The target is a disease resistance N-terminal domain-containing protein from durum wheat (Triticum turgidum subsp. durum). The site is a mostly helical surface where a hydrophobic stretch leads into a cluster of positive charges.

Target sequence: MAAVLASLLGSCASKLKDIIIDEAILILGVEKELTKLLRRVELIQCCINDAEKRRTKEQAVNNWLGQLRDVIYDVDEILDVARCKGSKLLADHPSPSSGKSVACKGLSVSSCFCNIVPRRDVAVRIRSLNKKIENIANDKDIFDFQQ

Starting binder, a 94-residue minibinder: GVDAIIKALGVTDPEKKKRYKKYYKEFEKVMEKFVESVKNDEADPEKFHQDYLAIFDDVDEEDEEDVQKLFDNSLEYYKKKSLKVVEELVKENN

Computed backbone of the complex, before any changes:
């Protein structure tokens, strides 16, 4: 129980490091936002052990850890969704044999418009999670956690 | 028009209407730039997607869902417009 959140954070950080260079993620164009997310997770890792010790005595710290846990689960979910959507985009990339026929140019244009929504959906969700985890990170200053 | 879409979203706040018209103008610029790039045989899918996503850098979090709906109402129009440009290019080169 007490070490569960530290383990979740470590797993999340490791998954983020691996996924940032994944071809399925690179095609979505979200590397900058994922790097930002990783930095914030690593910042929180610095104080997680102190926070876990204090949660049994301080209800506000316990609530803060609950919010953190929920965000970390949401991050884990979006990374799986992103990999899935990115893999689909890689599979749906047209492979034009000539590149000059109307059919090939039309397929490329259609692909650009079909891809714009899933790219937006992933990017907006990651941006929302970055804002949530930034707020959580700022709240740790209120608690004055020890390294 | 854009006014009809904004009204259909249920937006009555004059400041929201002003912001949404501004966001939609940026969306139109990105879409028309892409249409022109197709016409010139210079289309760059990644630049198109990054230009589109950059609009959201300035969109308030509370407006994001509305703005997505606002833009989605016009995406099919610009897809068809771009495809028509491809058809015209083939006719001109034939």
């Amino acid at each position: 129980m007490a070490a569960v959140l530290a383990s979740l954070l470590g797993s999340c950080a490791s998954k983020l490091k691996d996924i940032i260079i994944d071809e399925a993620i690179l095609i979505l164009g979200v590397e900058k936002e994922l790097t930002k997310l990783l930095r914030r997770v690593e910042l929180i890792q610095c104080c997680i052990n102190d926070a876990e010790k204090r949660r049994t005595k301080e209800q506000a710290v316990n609530n803060w850890l609950g919010q953190l846990r929920d965000v970390i689960y949401d991050v884990d979910e979006i990374l799986d969704v992103a990999r899935c959507k990115g893999s689909k985009l890689l599979a749906d990339h047209p492979s034009p044999s000539s590149g000059k026929s109307v059919a090939c140019k039309g397929l490329s244009v259609s692909s650009c418009f079909c891809n714009i929504v899933p790219r937006r959906d992933v990017a907006v969700r990651i941006r929302s999670l970055n804002k949530k985890i930034e707020n959580i990170a700022n709240d740790k200053d209120i608690f004055d956690f020890q390294q | 028009g854009v006014d009809a879409i904004i009204k259909a979203l249920g937006v009555t706040d004059p400041e929201k209407k002003k912001r949404y018209k501004k966001y939609y103008k940026e969306f139109e610029k990105v879409m028309e730039k892409f249409v022109e790039s197709v016409k010139n045989d210079e289309a760059d899918p990644e630049k198109f997607h990054q230009d589109y996503l950059a609009i959201f850098d300035d969109v308030d979090e509370e407006d994001e869902e509305d703005v997505q709906k606002l833009f989605d109402n016009s995406l099919e129009y610009y897809k068809k417009k771009s495809l028509k440009v491809v058809e015209e290019l083939v006719k001109e080169n034939n």

The hydrophobic stretch includes target V109, C112, F113 and I116, and the charged cluster includes target R119, R120, R127 and K131. Below, residues belong to the binder unless marked as the target's. Nothing here comes from measurement; every structure and outcome is a computed prediction.

## Mutant 1: A43->M and Q68->F

Loop residue A43 makes no steady target contact, while Q68 in helix 4 rests against target R120. Is this mutant predicted to be affinity-enhancing, affinity-reducing or neutral?

Result: Affinity-enhancing in the prediction, and it becomes the working design. M43 reaches target S108 and V109, and F68 covers target V124 as well as R120. Both plausibly bury more nonpolar surface, though their contributions cannot be separated.

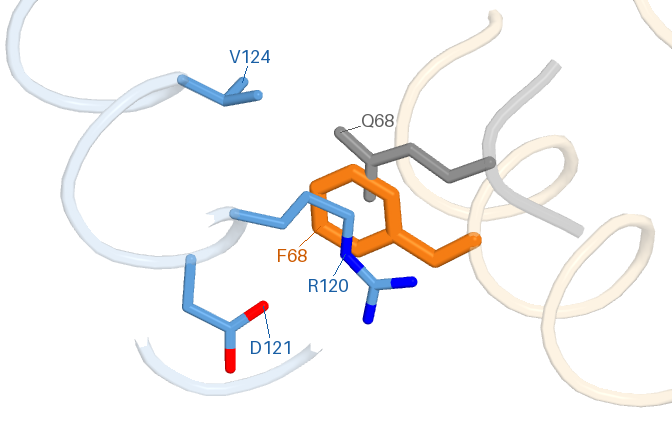
Q68->F beside target R120, D121 and V124, with the old side chain gray, the new one orange and target residues blue. Dashes in these pictures mark polar contacts in a single prediction; the description keeps to bonds found in a majority of the models.

## Mutant 2: F34->L and K79->E

F34 in helix 2 touches target C112 and F113, and K79 in helix 4 touches target S110 and F113. True or false: these mutations weaken predicted binding.

Result: False; predicted binding strengthens, and both are carried forward. L34 keeps the same partners, E79 hydrogen-bonds to target S110, and M31 now meets target F113. Either the new bond or a better fit around that ring could be responsible.

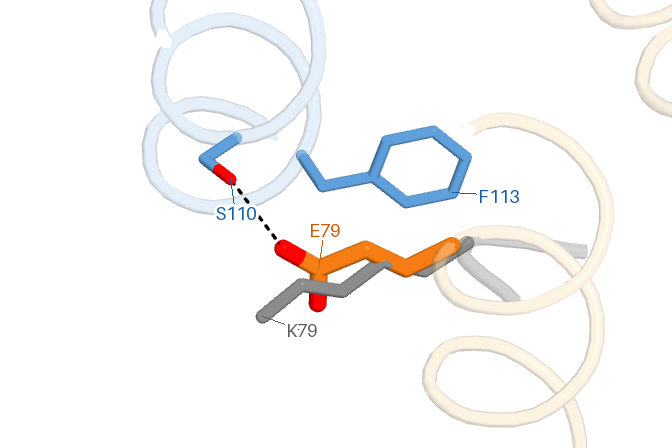
K79->E beside target S110 and F113.

## Mutant 3: F56->H and Y78->I

F56 in helix 3 lies against target R120 and V124, and Y78 in helix 4 against target F113. True or false: this mutant is expected to bind less tightly than the working design.

Result: False; predicted binding is roughly equal, and the working design stays. Both replacements keep their partners, suggesting some latitude in side chain at these positions.

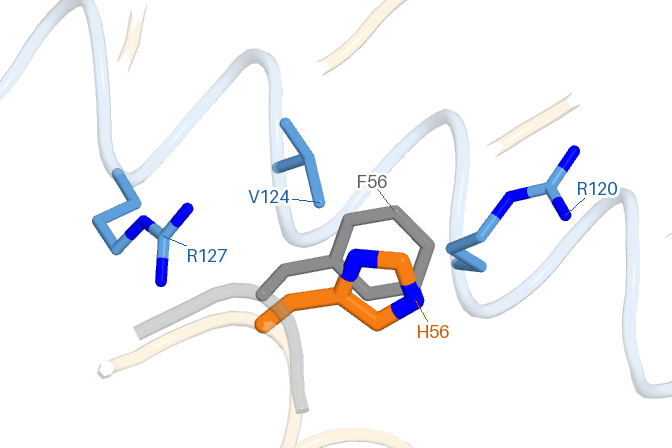
F56->H with target R120, V124 and R127.

## Mutant 4: L53->Y

L53 in helix 3 contacts target A123 and R127, with a backbone hydrogen bond to the latter. Does tyrosine enhance predicted affinity, reduce it or leave it unchanged?

Result: It reduces predicted affinity, so leucine stays. Y53 adds contact with target R119 and R120 and hydrogen-bonds to the former, but the backbone bond disappears. Despite touching more, the bulky ring may fit less well.

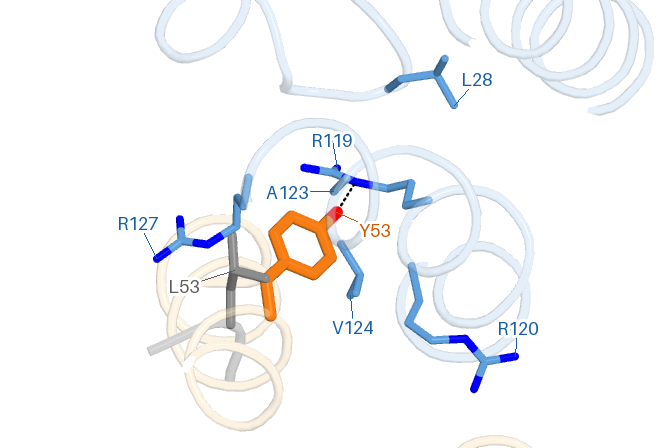
L53->Y among target R119, R120, A123 and R127.

## Mutant 5: V38->L and L83->M

V38 in helix 2 touches target V109, and L83 in helix 4 touches target G106 and V109. True or false: the pair makes a weaker binder in the model.

Result: False; modelled binding barely shifts, and neither mutation is kept. Both positions retain their partners, and S82 gains contact with target F113. These similar hydrophobic side chains appear to do the same job.

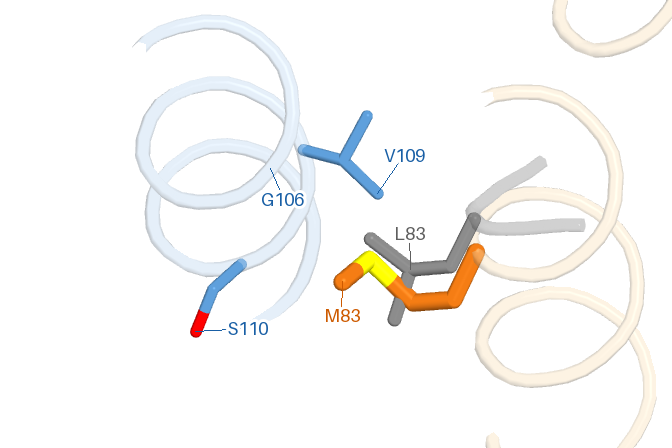
L83->M near target G106, V109 and S110.

## Mutant 6: P45->A and E79->V

P45 in helix 3 meets target C112, while E79 hydrogen-bonds to target S110 and leans on target F113. True or false: predicted binding is looser than in the working design.

Result: False; it is predicted to be about equal, and the working design stands. A45 and V79 preserve the nonpolar contacts, but the hydrogen bond goes. That bond may be worth little, or new contacts from M43 to target C112 and S82 to target F113 may compensate.

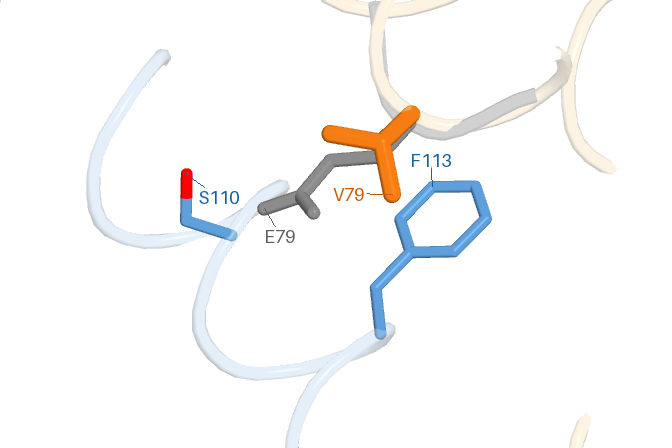
E79->V beside target S110 and F113.

## Mutant 7: V86->E

V86 in helix 4 sits against target V102 and K105. Is glutamate here predicted to be affinity-enhancing, affinity-reducing or neutral?

Result: Affinity-enhancing by prediction, and E86 joins the working design. It lies against target V109 and hydrogen-bonds to its backbone. That residue begins a helix, where exposed backbone NH groups suit a carboxylate, which may explain the gain. Elsewhere, Q50 gains a hydrogen bond to target R127, while D41 loses its salt bridge to target K105.

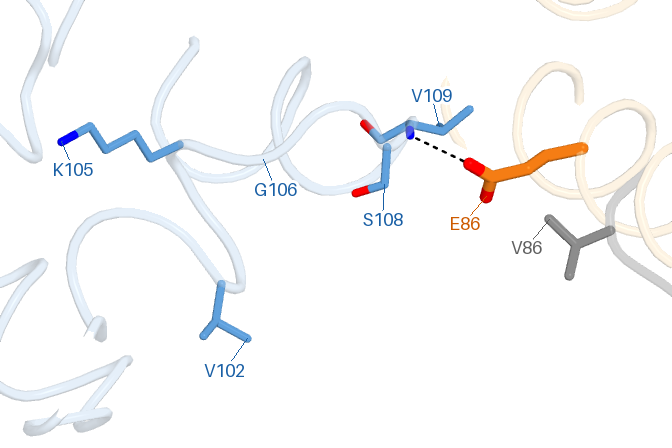
V86->E with target V102, K105, S108 and V109.

## Mutant 8: F56->M and D57->Q

F56 covers target R120 and V124, and its helix 3 neighbor D57 forms salt bridges with target R127 and K131. True or false: these mutations weaken computed binding.

Result: True; computed binding becomes far weaker, and both are dropped. M56 loses target R120, and Q57 only grazes target R127. Removing the negative charge is a likely cause, although losing the aromatic ring may contribute.

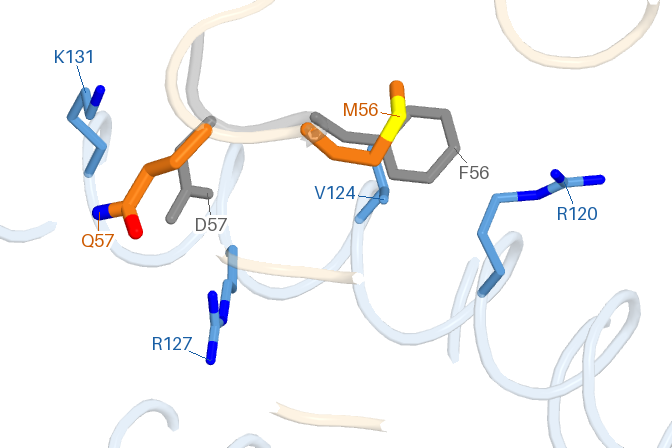
F56->M and D57->Q with target R120, V124, R127 and K131.

## Mutant 9: Y52->I

Y52 in helix 3 lies across target I116 and R120 and hydrogen-bonds to the arginine. True or false: this mutant is predicted to bind less tightly than the working design.

Result: True, much less tightly in the prediction, so tyrosine stays. I52 still touches target R120 but loses the hydrogen bond and target I116, while H49 loses its bond to the backbone of target C112. Tyrosine's reach and hydroxyl seem to link the site's hydrophobic and charged parts.

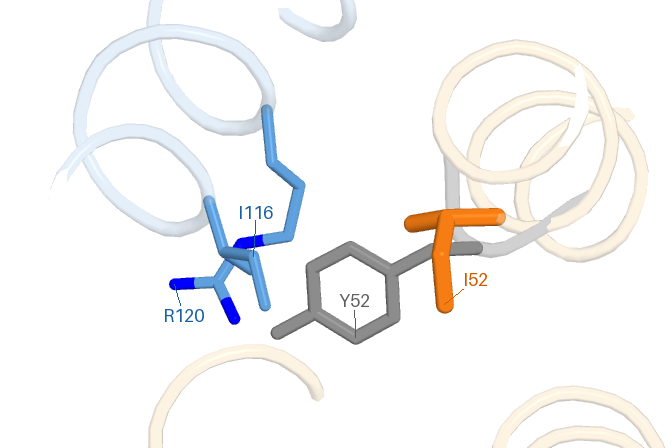
Y52->I beside target I116 and R120.

## Mutant 10: F48->Y and L75->E

F48 in helix 3 nestles against target C112 and I116, and L75 in helix 4 also meets target I116. Does the pair raise predicted affinity, lower it or leave it alone?

Result: It lowers predicted affinity sharply and is discarded. Y48 keeps its partners, while E75 trades target I116 for a salt bridge with target R120. Polar groups are probably costly to bury beside this hydrophobic stretch, but either mutation could dominate.

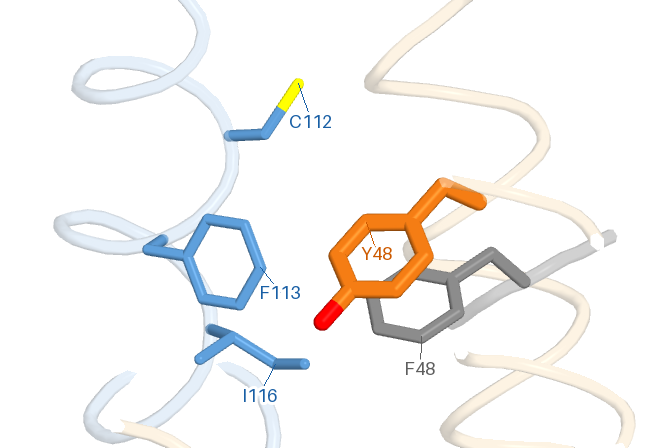
F48->Y with target C112, F113 and I116.

## Mutant 11: E86->Q

E86 touches target V109 and hydrogen-bonds to its backbone. True or false: glutamine makes a weaker binder in the model.

Result: True; modelled binding weakens, and glutamate is retained. Q86 still touches target V109 but lacks the hydrogen bond. Because the side chains are nearly the same size, this points to the charged carboxylate as the useful feature.

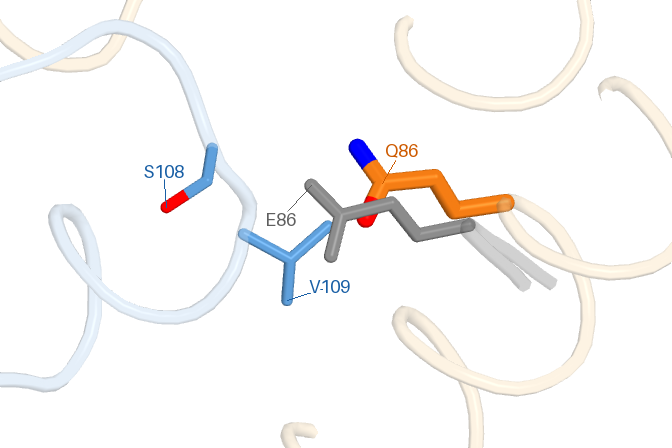
E86->Q beside target S108 and V109.

## Mutant 12: F48->V

The ring of F48 contacts target C112 and I116. True or false: with valine here, expected binding is looser than in the working design.

Result: True; expected binding is far looser, and F48 stays. V48 reaches only target C112, and the hydrogen bonds from Q50 to target R127 and E86 to target V109 vanish. The smaller side chain may leave a gap that changes how the whole binder sits.

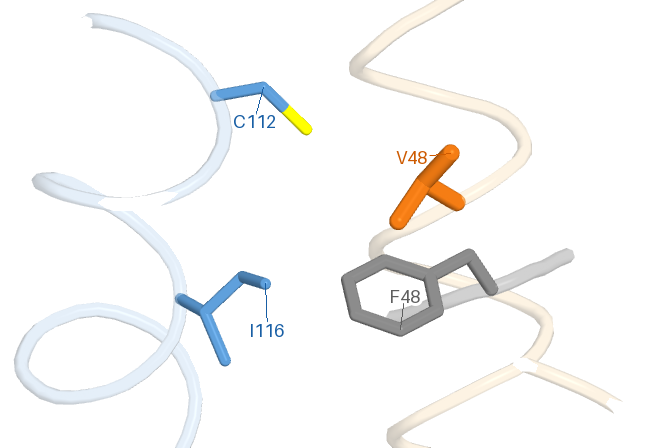
F48->V beside target C112 and I116.

## Mutant 13: P45->V and E79->K

In the current working design, P45 touches target L107 and C112, and E79 touches only target F113. Is this mutant predicted to be affinity-enhancing, affinity-reducing or neutral?

Result: Neutral in the prediction, and it is not adopted. V45 meets target S111 and C112, and K79 keeps target F113. Tolerating this reversal suggests that charge at position 79 matters little here.

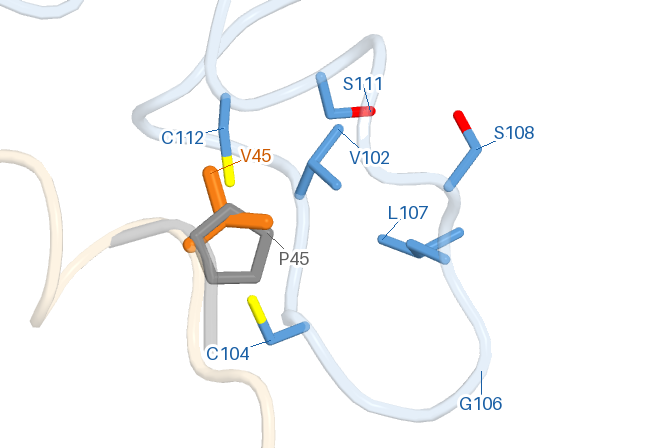
P45->V near target L107, S111 and C112.

## Mutant 14: L53->E and D57->Q

L53 rests on target R120, A123 and R127, while D57 pairs with target R127 and K131. True or false: these mutations weaken predicted binding.

Result: True; predicted binding is much weaker, and neither is kept. E53 forms a salt bridge with target R119, but Q57 has no steady partner and Y52 loses target R120. New salt bridges from E61 and E64 to target K131 and R127, respectively, apparently cannot replace the original arrangement.

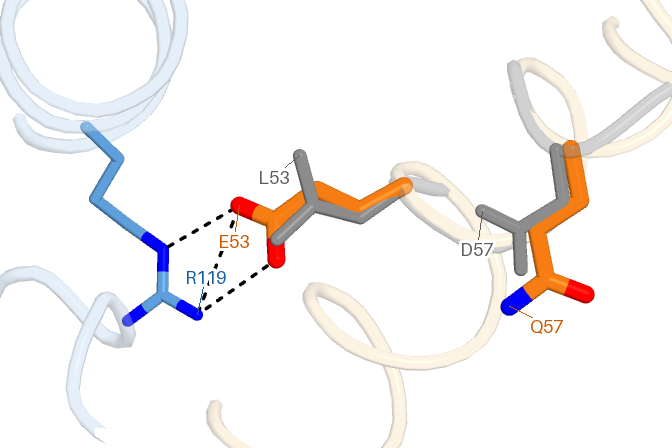
L53->E and D57->Q with target R119, the old binder overlaid on the new pose.

## Mutant 15: L53->Y alongside E86

Tyrosine is tried again, now in a design that carries E86 and whose L53 touches target R120 as well as A123 and R127. True or false: the mutant is predicted to bind less tightly than the working design.

Result: True; predicted binding is looser, and leucine remains. Y53 keeps those partners, but E46 and H49 lose target R119, and F68 loses target V124. The larger ring may disturb its neighbors.

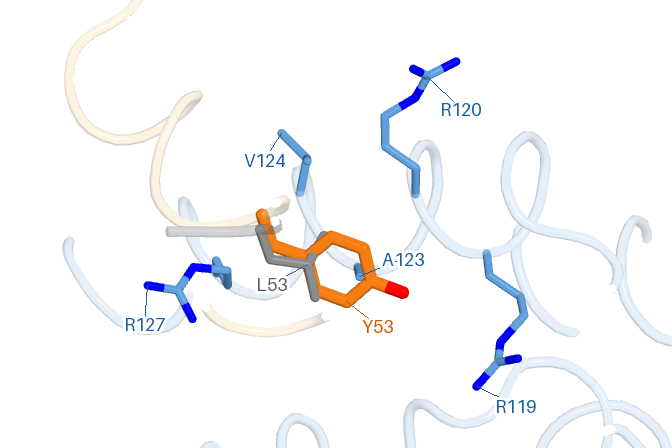
L53->Y among target R119, R120, A123, V124 and R127.

## Mutant 16: F48->I and L53->P

Within helix 3, F48 contacts target C112 and I116, and L53 contacts target R120, A123 and R127. Is the expected effect on affinity enhancing, reducing or neutral?

Result: Strongly reducing by prediction, and the mutant is set aside. The binder cannot be placed reliably on the target, so contacts offer no explanation. Proline may disrupt the helix, and isoleucine may not fill the ring's space.

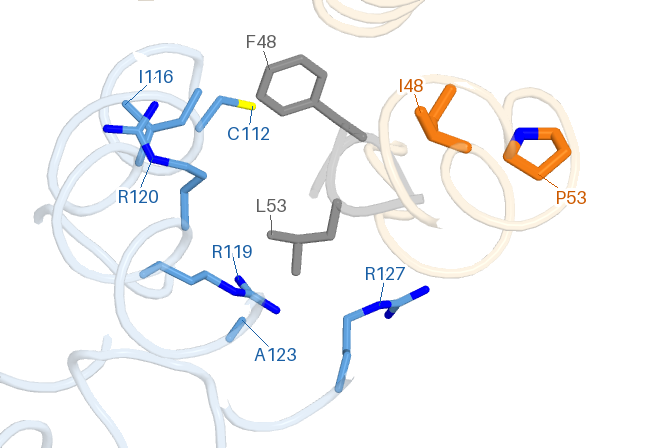
F48->I and L53->P overlaid on the earlier design's pose, with target C112, I116, R120, A123 and R127.

## Mutant 17: Y52->L and L53->K

Y52 spans target I116 and R120, hydrogen-bonding to the latter, and L53 meets target R120, A123 and R127. True or false: the pair makes a weaker binder in the model.

Result: True; modelled binding weakens, and the working design stands. L52 keeps only target I116, and K53 leaves the leucine's partners for a salt bridge with target E33. Lysine may be repelled by the arginines, though the lost tyrosine bond could also explain the decline.

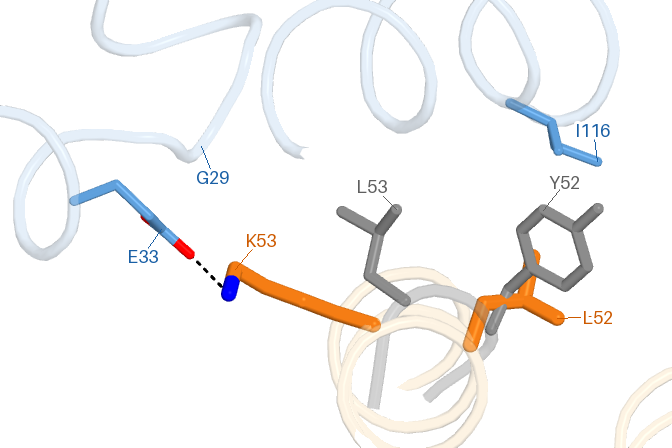
Y52->L and L53->K with target G29, E33 and I116, the old binder overlaid on the new pose.

## Mutant 18: E79->F and E86->V

In helix 4, E79 touches target F113 and E86 hydrogen-bonds to the backbone of target V109. True or false: this mutant is expected to bind less tightly than the working design.

Result: True; expected binding is looser, and neither mutation is adopted. F79 spreads over target V109, S110 and F113, while V86 touches target K105 and makes no backbone bond. Losing that bond is a likely cause, consistent with E86->Q, but F79 is not tested alone.

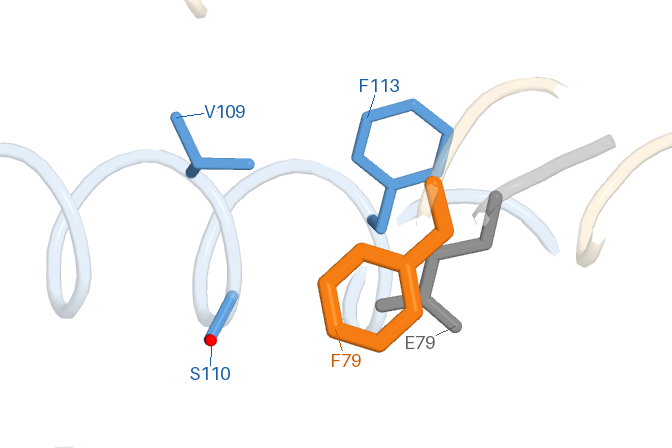
E79->F beside target V109, S110 and F113.

## What the target wants from a binder

The best design overall is mutant 7, carrying F34->L, A43->M, Q68->F, K79->E and V86->E. It is predicted to bind far better than the start, with a confidently modelled interface.

Final sequence: GVDAIIKALGVTDPEKKKRYKKYYKEFEKVMEKLVESVKNDEMDPEKFHQDYLAIFDDVDEEDEEDVFKLFDNSLEYYEKKSLKVEEELVKENN

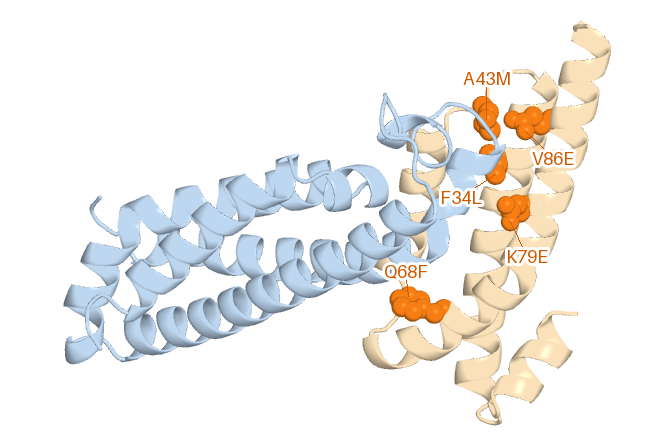
The final complex, with the target pale blue, the binder pale orange and side chains that differ from the start as orange spheres.

The predictions favor an interface centered on binder helix 3. It presents a large nonpolar ring at position 48 to target C112 and I116, tyrosine at 52 to target I116 and R120, and leucine at 53 to target A123 and the surrounding arginines. An acid at 57, facing target R127 and K131, also appears important, although it is only changed alongside other residues.

Around this core, the predictions favor glutamate at 86 for the backbone of target V109, the combination of M43 and F68 for wider nonpolar contact, and probably a hydrophobic residue at 75. Positions 38, 45, 78, 79 and 83 appear more tolerant.

They disfavor shrinking the rings at 48 or 52 and placing tyrosine at 53. Paired mutations also argue against charge or proline at 53, neutralizing 57, and adding polar groups around target I116. A new salt bridge or hydrogen bond is no assurance of better predicted binding when it displaces contacts that already fit.